# Substitutions in an antibody Fv against response regulator rcp1

The target was response regulator rcp1: MPEKKFNKVLLVDDDKINNYINLRLIRRIGLSEEIIVTNNGQEAITYLKKCDKNELPTLILLDINMPVMDGFEFLEEYEKLKVNTVERPMIVVLTTSTNTNDIKKVESSPIAAGYINKPLTEENLLGFIRRNASVV

The starting Fv, numbered sequentially along each chain, was: VH: EVQLQQSGPELEKPGASVKISCMASGYDFTDYSMNWVKQSNGKSLEWIGNIYPDDDLIRYNQKFKDKATLTVDKSSSTAYMQLKSLTSEDSAVYYCARGYNIGSVSPSSIYWGQGTSVTVSS VL: DIVMTQSPATLSVTPGDRVSLSCRASQSISNFLHWYQQKSHESPRLLIKYASISVIPSRFSGSGSGSDFTLSINSVEPEDVGVYYCQNAYGNTRTFGSGTKLEIK

Predicted structure:
Amino acid sequence: MPEKKFNKVLLVDDDKINNYINLRLIRRIGLSEEIIVTNNGQEAITYLKKCDKNELPTLILLDINMPVMDGFEFLEEYEKLKVNTVERPMIVVLTTSTNTNDIKKVESSPIAAGYINKPLTEENLLGFIRRNASVV
Amino acid sequence: EVQLQQSGPELEKPGASVKISCMASGYDFTDYSMNWVKQSNGKSLEWIGNIYPDDDLIRYNQKFKDKATLTVDKSSSTAYMQLKSLTSEDSAVYYCARGYNIGSVSPSSIYWGQGTSVTVSS
Amino acid sequence: DIVMTQSPATLSVTPGDRVSLSCRASQSISNFLHWYQQKSHESPRLLIKYASISVIPSRFSGSGSGSDFTLSINSVEPEDVGVYYCQNAYGNTRTFGSGTKLEIK
Repeated sequence: MPEKKFNKVLLVDDDKINNYINLRLIRRIGLSEEIIVTNNGQEAITYLKKCDKNELPTLILLDINMPVMDGFEFLEEYEKLKVNTVERPMIVVLTTSTNTNDIKKVESSPIAAGYINKPLTEENLLGFIRRNASVV
Repeated sequence: EVQLQQSGPELEKPGASVKISCMASGYDFTDYSMNWVKQSNGKSLEWIGNIYPDDDLIRYNQKFKDKATLTVDKSSSTAYMQLKSLTSEDSAVYYCARGYNIGSVSPSSIYWGQGTSVTVSS
Repeated sequence: DIVMTQSPATLSVTPGDRVSLSCRASQSISNFLHWYQQKSHESPRLLIKYASISVIPSRFSGSGSGSDFTLSINSVEPEDVGVYYCQNAYGNTRTFGSGTKLEIK
């Protein structure tokens, strides 16, 4: 059973408790040795702009509701980066919403892979990864 | 500047225990895993395990799980490895090594301590 | 445990030579392989991460995926003398190869 699937994971959530819980989950699963934690979309974009192209995260877990730059604004700003890399990241939106408008915005995003309803669990995270890796 | 300062050389008798320290400075100790590696003279490196300072996750190579115990003291930014029931096979140089970033936006680099020589007399 | 086999054990070269060091895993590890350099009386230092990502700008490059990996040195310099180790990072356990000693003739 593979325990590592990603070179680098980026967490984007303004709730430090959620970030810590998700950090510990990813750590215990062993998905990646490198896990970057940011507290809003702007901090995440700033980090991404400074990355060398071969050092970019390959998994991004993105909360929608954040101050400074929310998750949808992050998706728009990420598209503007026009990153020409060998590997596109899997960008997963984390939400508590059943709001069909929010879901439609995620599904219409050209760069988001989809969404997971909070709380993030080993089952829903690995299930998402499996579905998205297999469909390619 | 990141530094990992290990405790000095140890000379021990068979059956004894030894505790090696690795004091970290120049970074947030809880943002990185700490790994331990054994190097026997003229042999390949062996990963012993790692510890995440801010939670209860410790991983051991199965070969070392009954030999080594990894702990940390967050207040002094120090990682420890205790080796018990020493034999001549435990004579080696032991390194601590900081893993990749696991909790901040700080740049990721791997740093190694200077090594601690352990000699077990026959 | 995933066994990492390195070859050759020792490589004697002339400065300026282009050389390749081999590392083979006993099962597929995708790209989760790191290369380290250890010079005499020094701690190991990371050269290549994830099979092909150079950590330092240098004459070192890495290639391979799955179970067969190569570290290449484009033009060997005397300062490159040392032992080169590959490390499996695929699982939650790490395993090292036995090393390739690079020496100057």

Every structure and binding effect described here was predicted by computation, not measured.

## H:I58T

H:I58T, in CDR-H2 of the binder's heavy chain (H: marks heavy, L: light, and no prefix the target), was predicted to weaken binding. Neither isoleucine nor threonine kept a lasting contact with the target. Nearby H:D54 lost its backbone hydrogen bond to Y20, so the effect may have travelled through the loop's shape. The starting design remained the parent sequence.

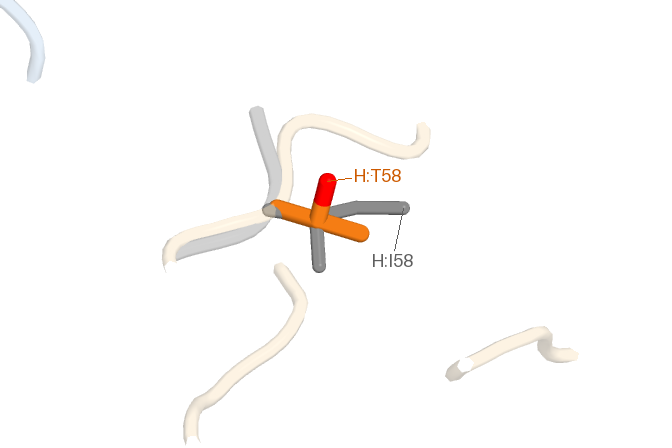
H:I58T, with the old side chain gray and the new one orange; target residues, blue in the close-ups, are too distant to appear here. Throughout, dashed lines are the polar contacts of just the one model drawn; the text counts only contacts that most of the models share.

## H:L57V

The candidate bearing H:L57V was modelled to engage the target far less tightly than the parent sequence. This CDR-H2 leucine had rested against R27 and R28. Valine is shorter and branches nearer the backbone, so it may have lacked the reach, but no reliable complex emerged to check this against.

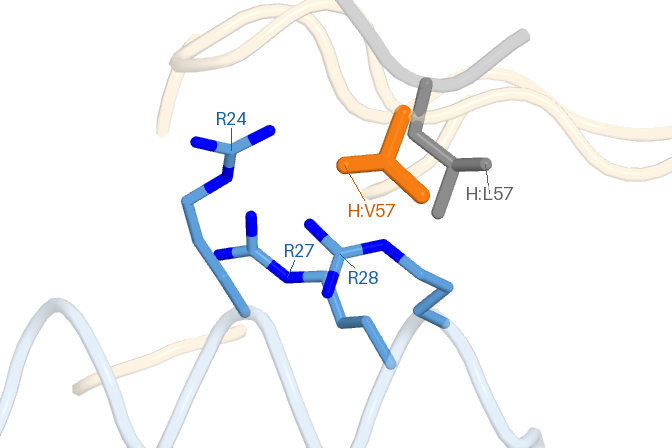
H:L57V beside target residues R24, R27 and R28.

## H:N101R + H:I102L + L:R94Q

H:N101R + H:I102L + L:R94Q was expected to lower affinity. In CDR-H3, H:R101 preserved the backbone hydrogen bond with I35, while H:L102 leaned on I35 instead of R27. In CDR-L3, glutamine gave up the packing and salt bridge that L:R94 had made with E33, and H:S108 also lost hold of E34. Poorer pairing with these glutamates was a plausible cause, though no substitution was tested alone.

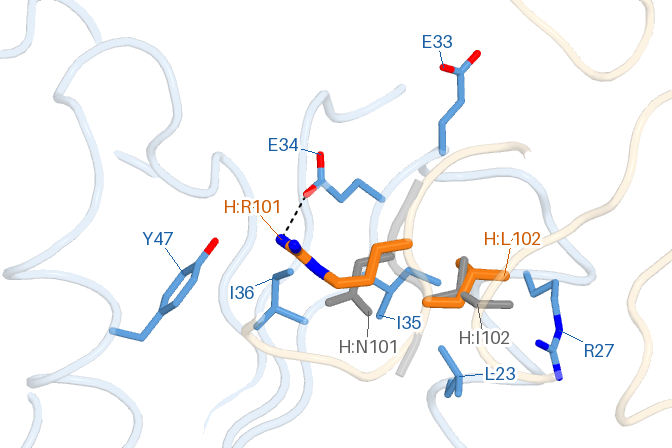
H:N101R and H:I102L among target residues including R27, E33, E34 and I35.

## H:V105H

According to the structural model, H:V105H decreased binding. The CDR-H3 valine had sat against I36, on a target strand, whereas histidine found no stable partner. L:R94 also stopped packing against E33. The more polar ring probably suited this hydrophobic spot poorly.

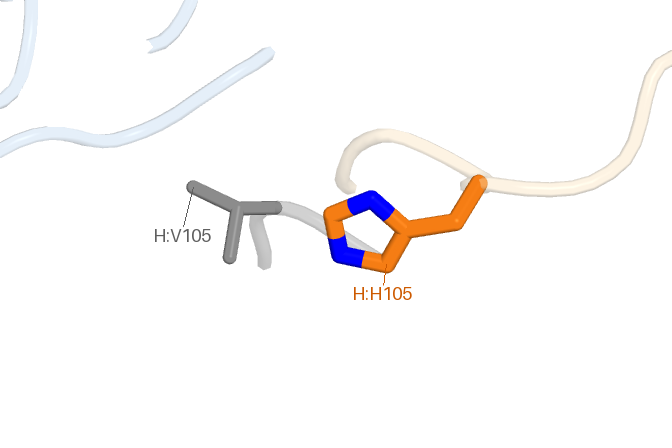
H:V105H, with the old binder overlaid on the new pose and no target residue near enough to show.

## L:F32D

L:F32D weakened predicted binding. The CDR-L1 phenylalanine had lain against K5 and F6, but aspartate only grazed K4 and K5, and the hydrogen bond from L:H34 to E33 disappeared. A negative charge near lysines apparently could not replace the ring's broad packing surface.

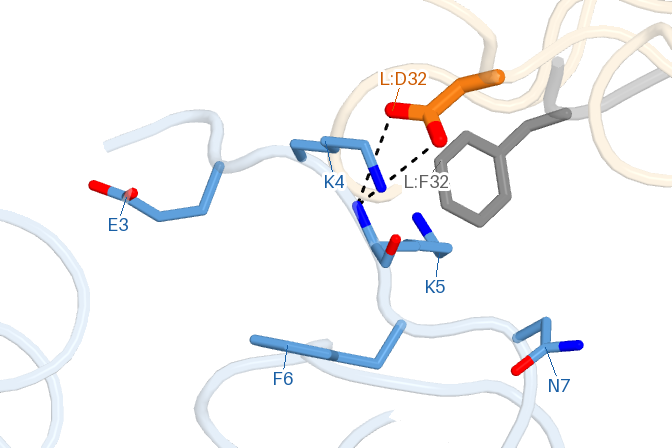
L:F32D alongside target residues E3 through N7.

## H:D54E + L:K49R

With H:D54E + L:K49R, the binder was predicted to hold the target much less tightly than the parent sequence did. H:D54 had made a backbone hydrogen bond to Y20 and a salt bridge with R27, while framework residue L:K49 had paired with E55. Both substitutions kept the charge but lengthened the side chain, suggesting that geometry mattered. The candidate's placement was too uncertain to show which did the damage.

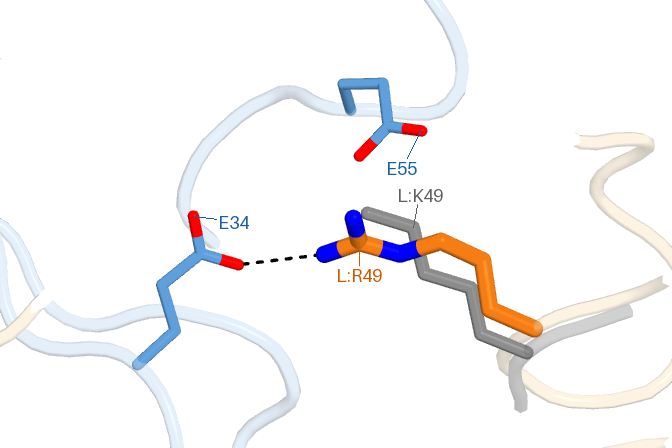
L:K49R with target residues E34 and E55.

## H:D54E + H:I102F

H:D54E + H:I102F was expected to reduce affinity. H:F102 kept isoleucine's contact with R27 and also reached L23 and I35. However, H:E54 merely rested against Y20, without aspartate's hydrogen bond or its salt bridge to R27, and H:S108 no longer packed against E34. The added hydrophobic contact seemingly failed to repay those losses.

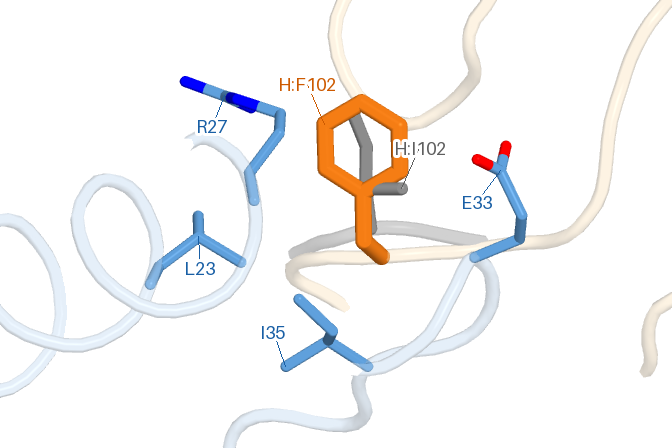
H:I102F amid target residues L23, R27, E33 and I35.

## H:N101R + H:V105L

In the model, H:N101R + H:V105L sharply decreased binding. The original residues had held a target strand, H:N101 through a backbone hydrogen bond with I35 and H:V105 through packing with I36. No trustworthy arrangement was found for the candidate, so contacts could not explain the drop or assign it to either substitution.

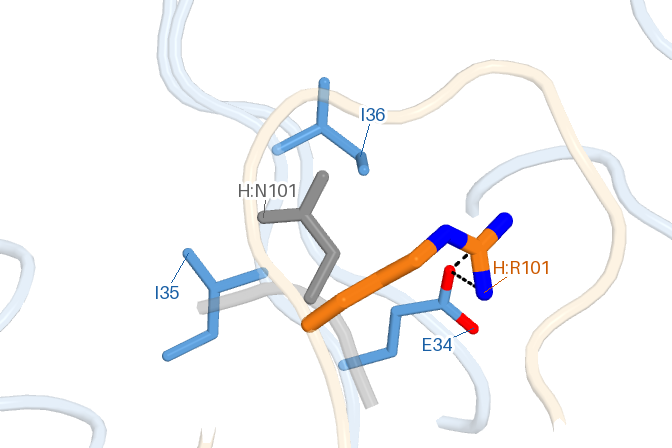
H:N101R next to target residues E34, I35 and I36.

## H:Y100F

H:Y100F was predicted to improve binding. This CDR-H3 ring lay against E33 and E34 with or without its hydroxyl, so the ring appeared to be the useful part. The only contact change was the loss of packing between H:S108 and E34, which did not explain the gain. This candidate became the parent sequence.

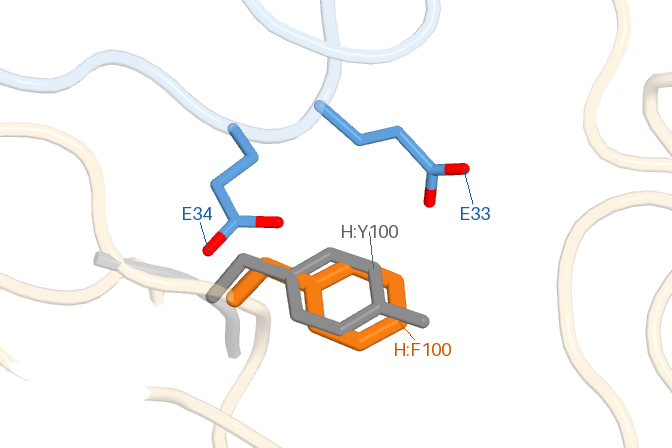
H:Y100F beside target residues E33 and E34.

## H:V105P + H:S106G

The candidate carrying H:V105P + H:S106G was computed to engage the target more tightly than the parent sequence. Proline retained valine's contact with I36 and added Y47, while neither serine nor glycine at H:106 touched the target consistently. H:G103 gained a backbone hydrogen bond with V37, H:N101 settled against I36, and H:I102 traded R27 for E34.

Rigid proline and flexible glycine may together have fitted CDR-H3 more closely along the strand. Both were carried forward.

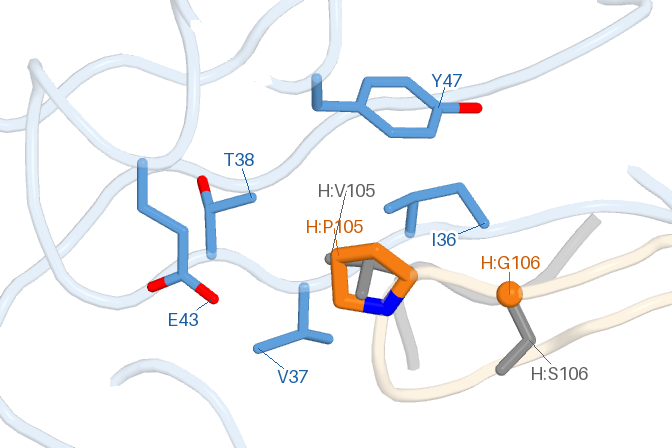
H:V105P + H:S106G with target residues including I36, V37 and Y47.

## H:Y52T

H:Y52T was expected to lower affinity greatly. The CDR-H2 tyrosine had pressed against R27, on a target helix, and the threonine candidate could not be placed with confidence. Aromatic rings offer arginine a flat surface, which threonine was probably too small to supply.

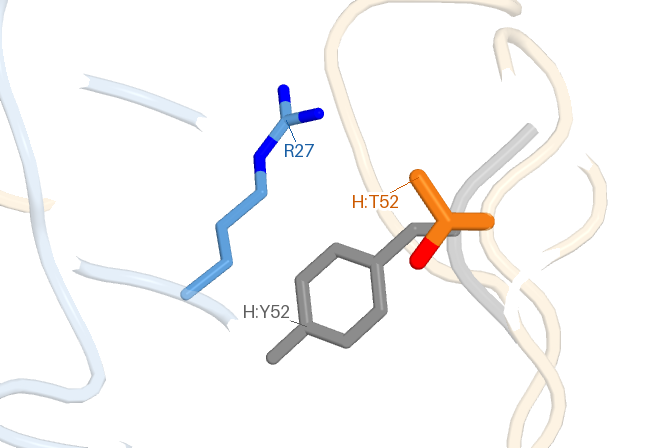
H:Y52T and target residue R27, with the candidate overlaid on the earlier design's pose.

## H:L57E + H:I58T + H:N101K

According to the model, H:L57E + H:I58T + H:N101K increased binding. H:E57 replaced leucine's packing against R27 with a salt bridge. H:T58 had no steady partner, and H:K101 kept asparagine's contacts with I35 and I36. Elsewhere, H:D54 exchanged its backbone hydrogen bond to Y20 for a side-chain one plus packing, and L:Y90 reached K5. H:D55 lost its packing with R24, and H:R59 its bond to the R28 backbone.

Extra negative charge beside R27 was a plausible explanation, but was never isolated. All three substitutions entered the parent sequence, including H:I58T, which had been unfavorable alone.

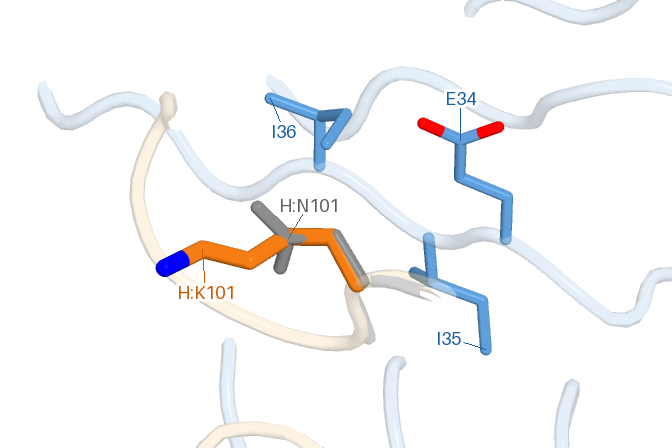
H:N101K near target residues E34, I35 and I36.

## H:Y52G

H:Y52G was predicted to weaken binding severely. Glycine removed the side chain that had lain against R27, and no dependable complex resulted. As with threonine, losing the ring seemed costly, even with H:E57 now present.

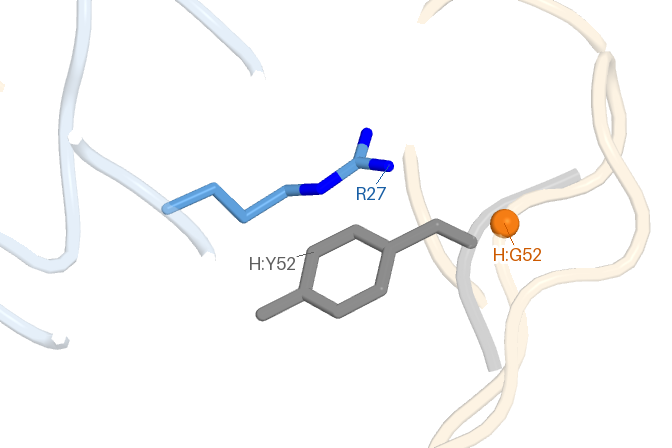
H:Y52G and target residue R27, with the candidate superimposed on the earlier design's pose.

## L:S28T

The binder bearing L:S28T was modelled to engage the target about as tightly as the parent sequence. The CDR-L1 serine had only brushed P2, and threonine made no persistent contact. New hydrogen bonds from the L:A89 backbone to K5 and from L:Y90 to the P2 backbone brought no clear benefit, and the substitution was not kept.

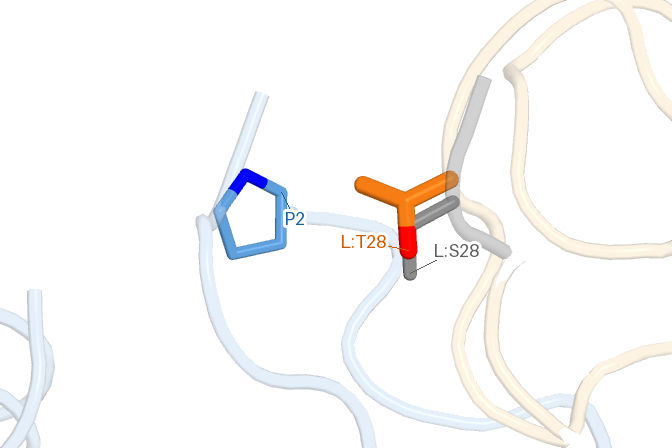
L:S28T near target residue P2.

## The final design

The best design overall was: VH: EVQLQQSGPELEKPGASVKISCMASGYDFTDYSMNWVKQSNGKSLEWIGNIYPDDDETRYNQKFKDKATLTVDKSSSTAYMQLKSLTSEDSAVYYCARGFKIGSPGPSSIYWGQGTSVTVSS VL: DIVMTQSPATLSVTPGDRVSLSCRASQSISNFLHWYQQKSHESPRLLIKYASISVIPSRFSGSGSGSDFTLSINSVEPEDVGVYYCQNAYGNTRTFGSGTKLEIK

It carried H:L57E + H:I58T + H:Y100F + H:N101K + H:V105P + H:S106G and was predicted to bind far better than the starting Fv, with a confidently modelled interface.

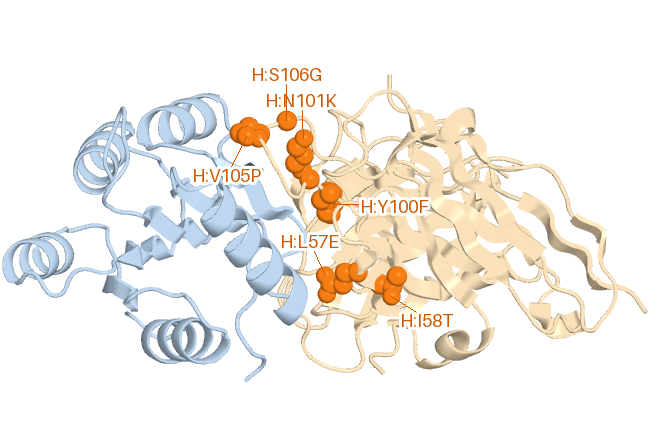
The whole final complex, with the target pale blue, the binder pale orange and side chains that differ from the start as orange spheres.

## What this target wanted from a binder

Around R27, the predictions favored an aromatic ring at H:52 and acidic side chains at H:54, H:55 and H:57, with aspartate at H:54 also holding Y20. Along I35 to V37, they favored backbone pairing through H:101 and H:G103, with a compact nonpolar residue at H:105 against I36, best as proline followed by glycine. At H:100, phenylalanine was preferred to tyrosine against E33 and E34.

In the light chain, the favored designs kept aromatic L:F32 against K5 and F6, and positive L:R94 and L:K49 opposite E33 and E55, respectively.

The predictions argued against removing the rings at H:52 or L:32, valine at H:57 and histidine at H:105. Candidates containing H:D54E or H:N101R also fared poorly, though both were tried only in combination. Even substitutions that preserved charge or hydrophobicity could carry a large predicted cost.